Biochemist: The site on this DUF1491 domain-containing protein, from a Rhodospirillaceae bacterium, mixes charged and greasy side chains. A nanobody must cover the greasy ones while compensating any polar groups it strips of water.

The target sequence: MLVVAVLKIKMPDARMPTDIWIQAHVARLSSKGVPVVVLKRGDKNSGIIIVKINRIETGVDIFMQERDLSGNFIWQPALDGRRVEEPEAASFIERQAKYDPDIWIVEIEDREDHSLLEILEM

The starting nanobody: QVQLVESGGGLVQAGGSLRLSCAASGIISSINQMGWYRQAPGKERELVAGISIPRGSTYYADSVKGRFTISRDNAKNTVYLQMNSLKPEDTAVYYCAASENRRNGELYWGQGTQVTVSS

This is the structural model for those sequences.
Amino acid sequence: MLVVAVLKIKMPDARMPTDIWIQAHVARLSSKGVPVVVLKRGDKNSGIIIVKINRIETGVDIFMQERDLSGNFIWQPALDGRRVEEPEAASFIERQAKYDPDIWIVEIEDREDHSLLEILEM
Amino acid sequence: QVQLVESGGGLVQAGGSLRLSCAASGIISSINQMGWYRQAPGKERELVAGISIPRGSTYYADSVKGRFTISRDNAKNTVYLQMNSLKPEDTAVYYCAASENRRNGELYWGQGTQVTVSS
């Protein structure tokens, strides 16, 4: 169940404000009955996003947007792609927010072990 | 704005070593990757090595794997490129690069430092 491979998905150029991107995904997921909450708001125009996927019984997967040295955004599995318990997830998230206070943190609950891509494309 | 200052370049004989440094300053809280490009005369600039600032994970071009090591010192906002077993084909201007982790952010470049490997 552990996602080992790096999920390097090119995202569109950073022309869409972060808050608009989040609003659209929150609305879509909510309309499908998927629990989703914004745990931390960041810079509305340009903040990057951490997605915390709470698998409920099996742990937490964390994905983080990164801008690579070629200028593209990718979704990077955090913590070497390991599914972790809540305290370790919280500690990682706290460290990232301290490093960059402008980040957004979104929590999505998923009991069916969907990949991040499957969740974002629902 | 971010400024990148490289140092450590120079002339070295084949088989030798050099260590490049790149110090970042300015508004650096959103920098998430730093790394090195190089450009030899008449060639396009190529990515040599990179490191994630918050996570520490690294990557290397195939041509330098096993010989070059990138590392970071987050307290000094500095990355290093240890270059061992240098070859004449490593001769180039080496540029530090940094990516701003913002959806509308920029790539930043240093001024470059010359590395020359004599045979």
């Amino acid at each position: 169940m552990l996602v080992v491979a790096v999920l390097k998905i090119k995202m569109p150029d950073a022309r869409m404000p972060t808050d608009i991107w989040i609003q659209a995904h929150v609305a879509r997921l909510s309309s499908k009955g998927v629990p989703v909450v914004v745990l931390k708001r960041g810079d509305k125009n340009s903040g990057i996003i951490i997605v915390k996927i709470n698998r409920i019984e099996t742990g937490v997967d964390i994905f983080m947007q990164e801008r690579d040295l070629s200028g593209n955004f990718i979704w990077q599995p955090a913590l070497d792609g390991r599914r972790v318990e809540e305290p370790e997830a919280a500690s990682f998230i706290e460290r990232q927010a301290k490093y960059d206070p402008d980040i957004w943190i979104v929590e999505i609950e998923d009991r069916e072990d969907h990949s991040l891509l499957e969740i974002l494309e629902m | 704005q971010v400024q990148l200052v490289e140092s450590g370049g120079g002339l070295v004989q084949a088989g030798g070593s050099l260590r490049l440094s790149c110090a970042a300053s300015g508004i650096i809280s959103s920098i998430n990757q730093m790394g090195w490009y190089r450009q030899a005369p008449g060639k396009e600039r190529e990515l040599v090595a990179g490191i994630s600032i918050p996570r520490g994970s690294t990557y290397y071009a195939d041509s330098v794997k096993g010989r070059f090591t990138i590392s970071r010192d987050n307290a000094k906002n500095t990355v290093y490129l240890q270059m061992n077993s240098l070859k004449p084909e490593d001769t180039a201007v080496y540029y530090c690069a940094a990516s701003e982790n913002r959806r509308n952010g920029e790539l930043y470049w240093g001024q470059g430092t010359q590395v020359t490997v004599s045979s």

Structural biologist: Every structure and binding outcome here is computed, not measured. Numbering is sequential along each chain, with no antibody scheme, and replacements are always in the binder. The starting design, our first running best, has no reliable docking position.

Biochemist: Does the N104→L mutant, in CDR3, bind more tightly than the running best?

Structural biologist: No, it is predicted to bind less tightly. Leucine swaps an amide for a hydrophobic group, but neither version docks convincingly, so contacts cannot explain the drop.

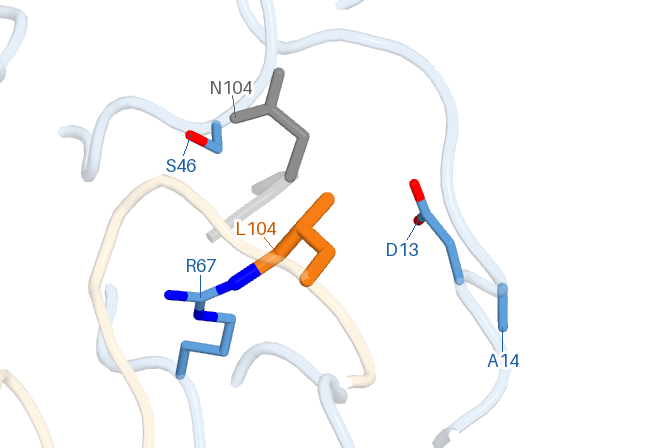
N104→L near target D13, A14, S46 and R67, with the old side chain gray, the new one orange and target residues blue. Each close-up shows one of several predicted models, with close polar atoms joined by dashes; the text follows the consensus of the predictions, so the two can differ.

Biochemist: Say whether G50→N in CDR2, with R102→Y and R103→N in CDR3, raises binding.

Structural biologist: It doesn't; predicted binding falls. The mutant loses positive charge and a flexible glycine, but still finds no dependable placement that would show why.

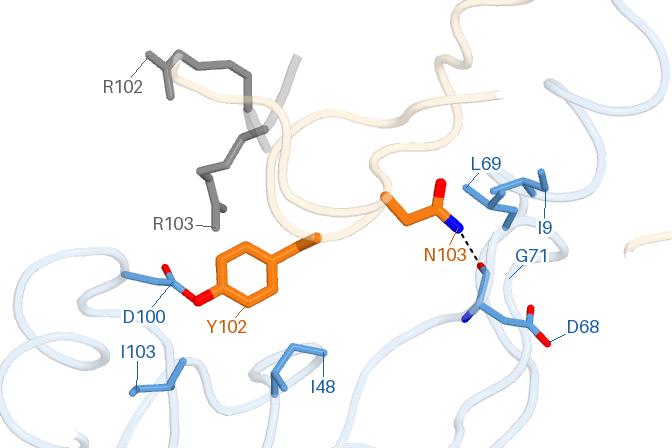
R102→Y and R103→N near target I48, D68 and L69, with the old binder laid onto the new pose.

Biochemist: Does E100→D, in CDR3, weaken the interaction?

Structural biologist: No, the modelled interaction tightens, and this becomes the running best. The binder now docks, with the backbone of its D100 hydrogen-bonded to target R67. Since the charge is unchanged and the contact uses backbone, the shorter side chain may help by shaping the loop.

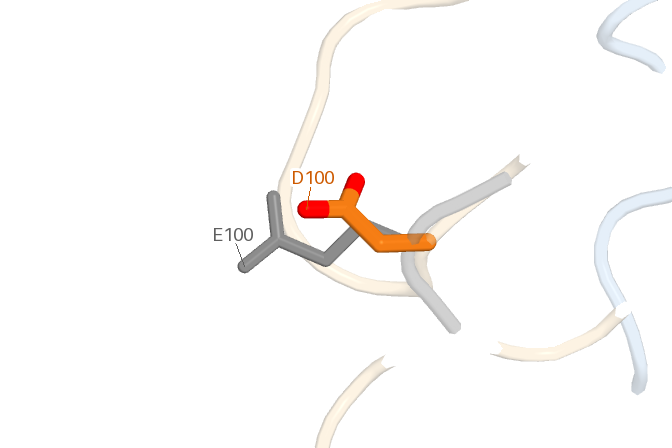
E100→D, with no target residue close enough to be drawn.

Biochemist: What would you expect from I28→D and G35→Y in CDR1, with Y59→R in CDR2?

Structural biologist: Probably much weaker binding. Binder I28 grazes target Y99, and binder G35 and Y59 graze target L69; the mutant loses its defined placement. Charges beside hydrophobic groups could be responsible, as could a ring crowding the space glycine leaves.

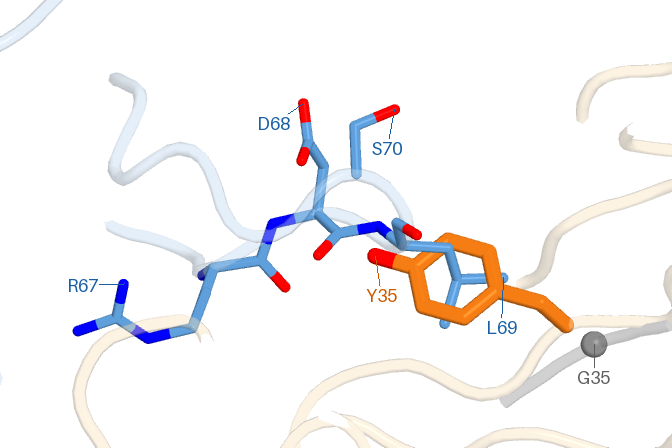
G35→Y near target R67, D68, L69 and S70, with the mutant laid onto the earlier pose.

Biochemist: Which way do S52→D and Y59→I in CDR2, with A98→V in CDR3, shift affinity?

Structural biologist: Downward; affinity likely drops sharply. Binder S52 hydrogen-bonds to target E66, while binder Y59 and A98 brush target L69. Reliable docking disappears. Aspartate facing glutamate suggests repulsion, though the replacements are not separated.

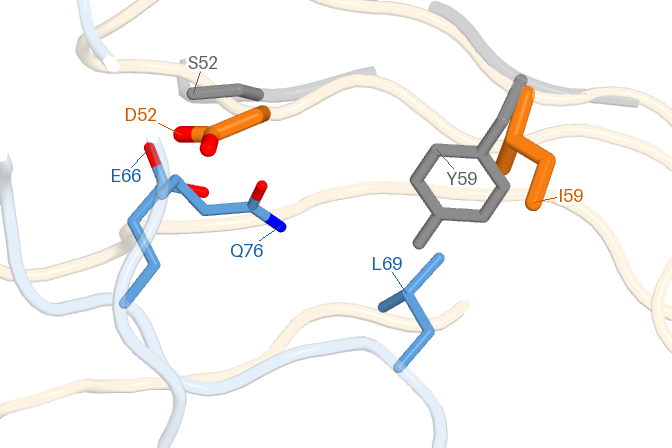
S52→D and Y59→I near target E66, L69 and Q76, with the mutant laid onto the earlier pose.

Biochemist: How does Q33→H in CDR1, with P54→R and R55→F in CDR2, rank against the running best?

Structural biologist: Far above it in predicted binding, so all three carry forward. Binder H33 keeps glutamine's hydrogen bond to target E66 and lies against target E66 through L69, though it loses a bond to the L69 backbone. Binder R54, like proline, touches target M64 and Y99, but bonds to target Q96 through its side chain instead of its backbone. Binder F55 gives up arginine's salt bridge to target E66, still covers M64, E66 and Q76, and adds A78. The binder also shifts, so credit cannot yet be assigned.

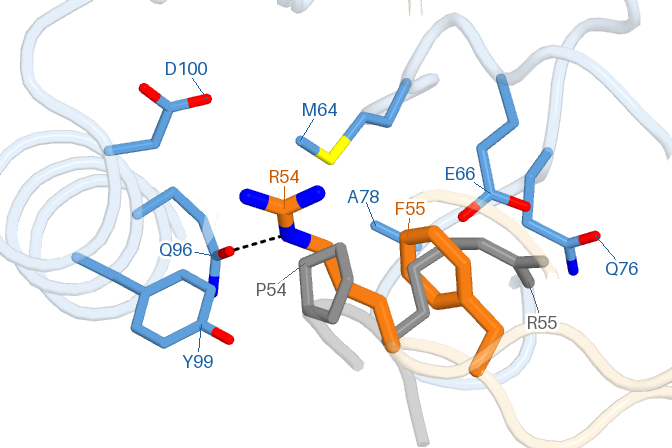
P54→R and R55→F among target M64, E66, Q76, A78, Q96 and Y99.

Biochemist: Does N101→V, in CDR3, bind more tightly than that?

Structural biologist: No, less tightly in the prediction. Binder N101 hydrogen-bonds to target Q65 and the backbone of target S46 and G47, and rests against target I48 and F73. Valine keeps only the hydrophobic contacts, and neighboring binder D100 and R102 lose their backbone bonds to target R67.

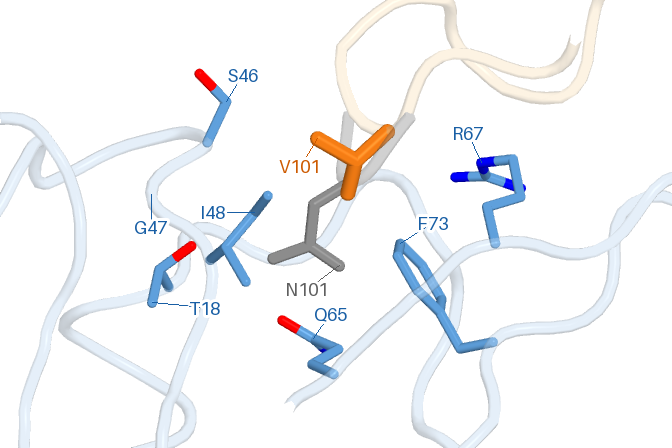
N101→V near target S46, G47, I48, Q65 and F73.

Biochemist: Say whether N101→L raises binding.

Structural biologist: It doesn't; it lowers predicted binding. Leucine reaches target I48, Q65, R67 and F73 but cannot make the amide's hydrogen bonds. Binder R102 again loses its backbone bond to target R67. Extra hydrophobic contact is evidently not enough here.

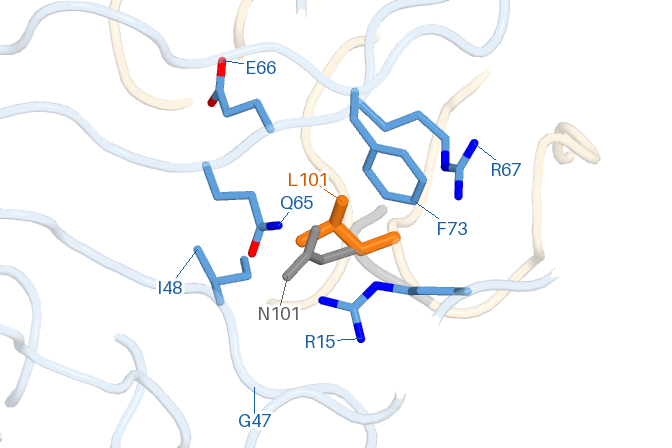
N101→L near target I48, Q65, R67 and F73.

Biochemist: Does F55→R, restoring the CDR2 arginine, weaken the interaction?

Structural biologist: Yes, greatly, in the model. Phenylalanine covers target M64, E66, Q76 and A78. Arginine instead bonds to target Q76 and the P77 backbone, without recovering its salt bridge. The binder shifts, and its R54 loses the bond to target Q96. This lone replacement isolates the value of F55, whose ring probably suits the methionine and alanine better than a charge does.

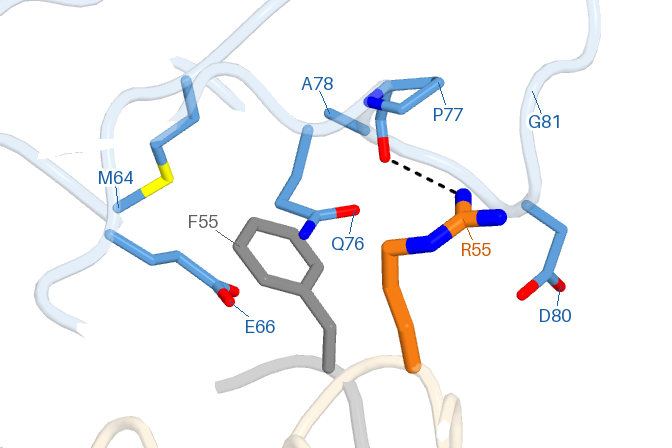
F55→R near target M64, E66, Q76, P77 and A78.

Biochemist: What would you expect from N32→T in CDR1, R54→Q in CDR2 and S99→D in CDR3?

Structural biologist: Probably a large loss of affinity. Binder N32 and S99 both hydrogen-bond to the backbone of target R67. Threonine scarcely reaches that residue, and aspartate forms a salt bridge with it instead. Binder Q54 retains target M64 and Q96 but loses Y99, and the binder moves. The new ion pair apparently cannot offset those losses.

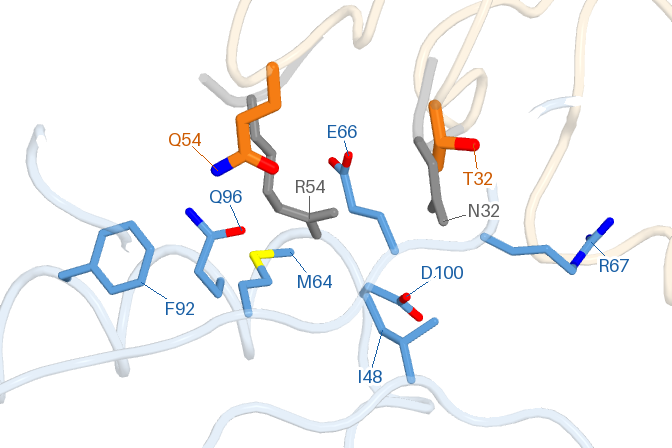
N32→T and R54→Q near target M64, E66, R67 and Q96.

Biochemist: Which way does N101→P shift affinity?

Structural biologist: Neither way; affinity is likely about unchanged, and the running best stays. Proline touches only target I48 and loses asparagine's hydrogen bonds, so their absence alone cannot explain valine and leucine. Its ring might compensate by stiffening the loop, but the contacts leave this unresolved.

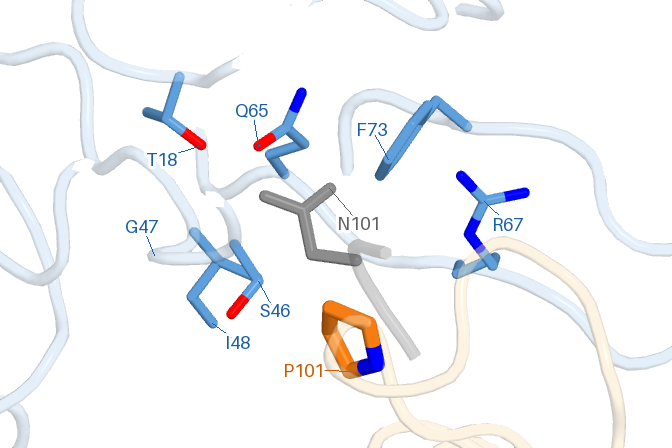
N101→P near target S46, G47, I48 and F73.

Biochemist: Where do N32→Q and G35→N in CDR1, with G50→K in CDR2, rank?

Structural biologist: Far below the running best in predicted binding, with no trustworthy docking. Both binder glycines sit at the edge of target L69, where larger polar groups may not fit. Glutamine could also overshoot the bond that binder N32 makes to the target R67 backbone.

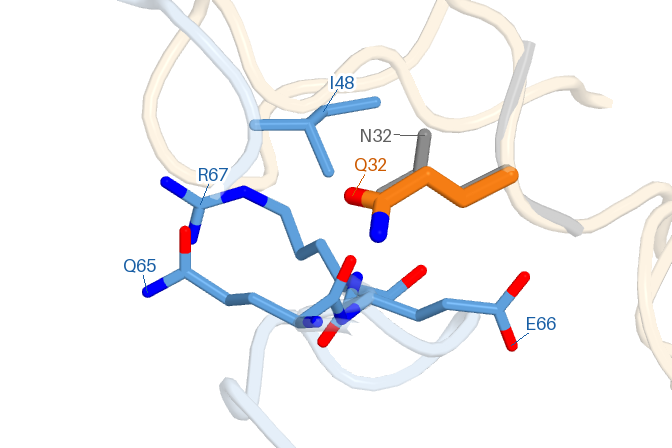
N32→Q near target Q65, E66 and R67, with the mutant laid onto the earlier pose.

Biochemist: Does the CDR3 mutant A97→P, S99→A, L107→I bind more tightly?

Structural biologist: No, it is computed to bind less tightly. Binder P97 presses closer to target L69, and binder I107 adds target R67 and G71 to leucine's L69 contact. But alanine lacks serine's hydroxyl, and as the binder shifts, both its positions 99 and 32 lose their bonds to the target R67 backbone. Those may matter more than the added packing.

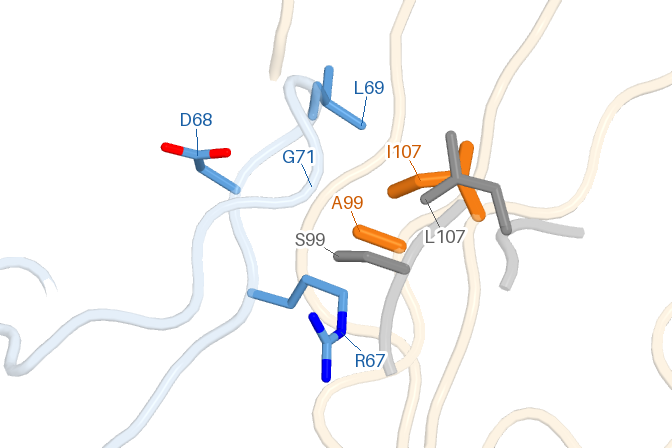
S99→A and L107→I near target R67, D68, L69 and G71.

Biochemist: Say whether G35→I in CDR1, with N101→R and L107→Y in CDR3, raises binding.

Structural biologist: It doesn't; predicted binding falls steeply, and the placement becomes uncertain. Binder positions 35 and 107 border target L69, and 101 lies by target I48 and F73. Every side chain grows, so crowding is plausible, with no single culprit identified.

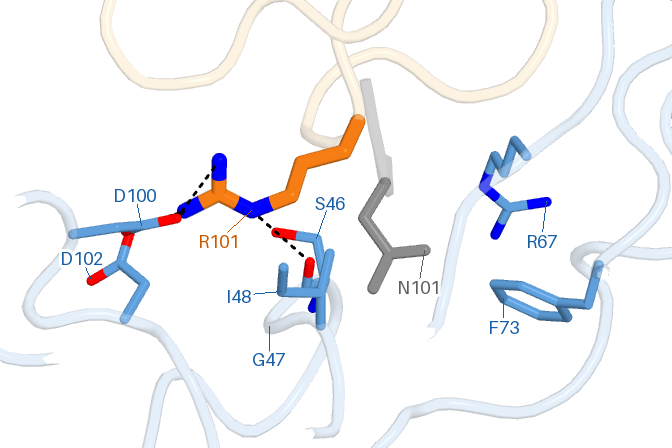
N101→R near target S46, I48, R67 and F73.

Biochemist: Do I28→T and S29→F in CDR1, with N101→V in CDR3, weaken the interaction?

Structural biologist: No, the predicted interaction tightens, making this the running best. Binder T28 gives up a faint contact with target Y99, while binder F29 covers that tyrosine, as serine does, and also reaches target D100. Binder V101 trades hydrogen bonds for packing against target I48, Q65, E66, R67 and F73, and binder R102 gains a salt bridge to target D43. Valine alone is unfavorable, so the gain presumably comes from the CDR1 replacements, perhaps the aromatic pairing, or from their combination with it.

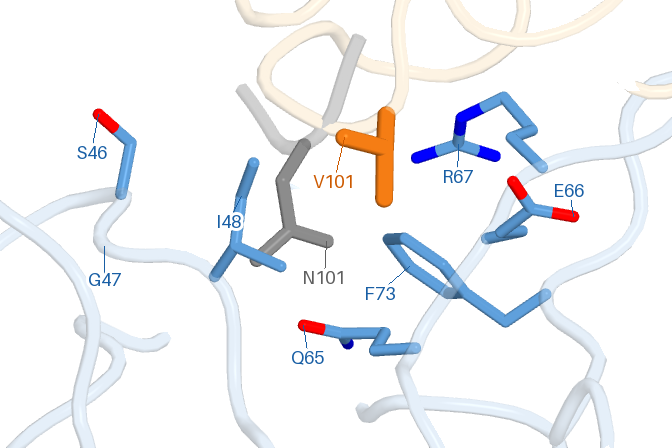
N101→V near target I48, Q65, E66, R67 and F73.

Biochemist: What would you expect from S52→R, S57→Q and Y59→L, all in CDR2?

Structural biologist: Probably much weaker binding. Binder R52 turns serine's hydrogen bond with target E66 into a salt bridge, and binder Q57 bonds to target D80 instead of Q76. Binder L59 loses tyrosine's packing and hydrogen bond with target L69. Binder R54 and F55 also lose contacts, suggesting that the longer side chains disturb the loop's fit.

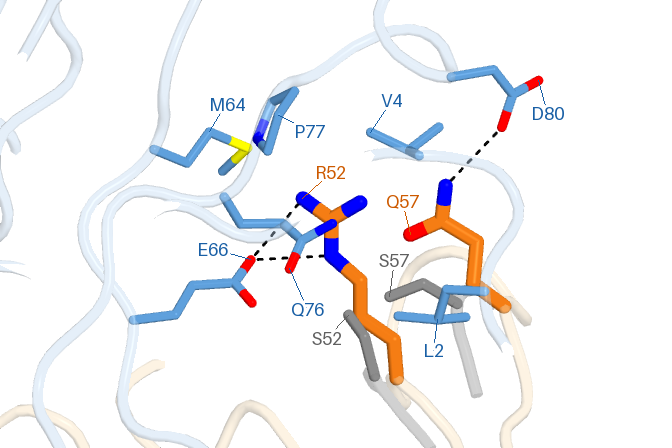
S52→R and S57→Q near target M64, E66, Q76 and D80.

Biochemist: Which design is best overall?

Structural biologist: The one carrying I28→T, S29→F, Q33→H, P54→R, R55→F, E100→D and N101→V. It docks confidently and is predicted to bind far better than the start.

Its sequence: QVQLVESGGGLVQAGGSLRLSCAASGITFSINHMGWYRQAPGKERELVAGISIRFGSTYYADSVKGRFTISRDNAKNTVYLQMNSLKPEDTAVYYCAASDVRRNGELYWGQGTQVTVSS

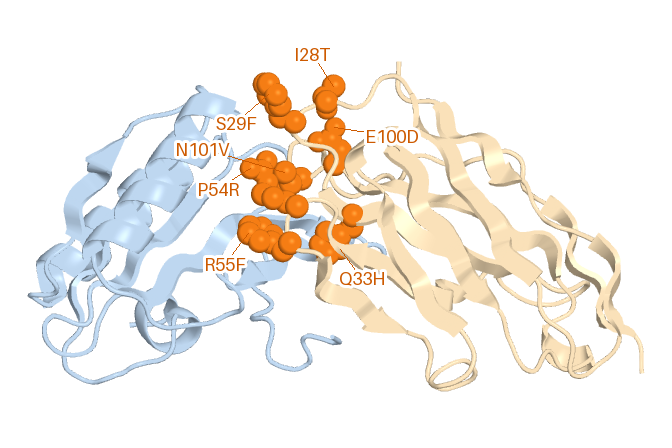
The final complex, with the target pale blue, the binder pale orange and side chains that differ from the start as orange spheres.

Biochemist: What does this target want from a binder?

Structural biologist: The predictions favor a close fit along target E66 through L69. Binder H33 and S52 donate hydrogen bonds to target E66, while binder N32 and S99 bond to the target R67 backbone. Target L69 is surrounded by binder L47, Y59 and L107, with binder Y37 and Y59 bonding to its backbone.

They also favor an aromatic ring at binder 55, over target M64, A78 and F92, which is the clearest single preference. Binder F29 and R54 meet target Y99, though their support comes from combined replacements. In CDR3, aspartate is preferred to glutamate at 100, binder R102 pairs with target D43 and D102, and the choice at 101 depends on context.

They disfavor arginine at binder 55 and, less certainly, bulk at glycines 35 and 50, charge at 52, or losing tyrosine at 59. Added salt bridges or packing do not appear to pay when the short hydrogen bonds along the target strand are lost.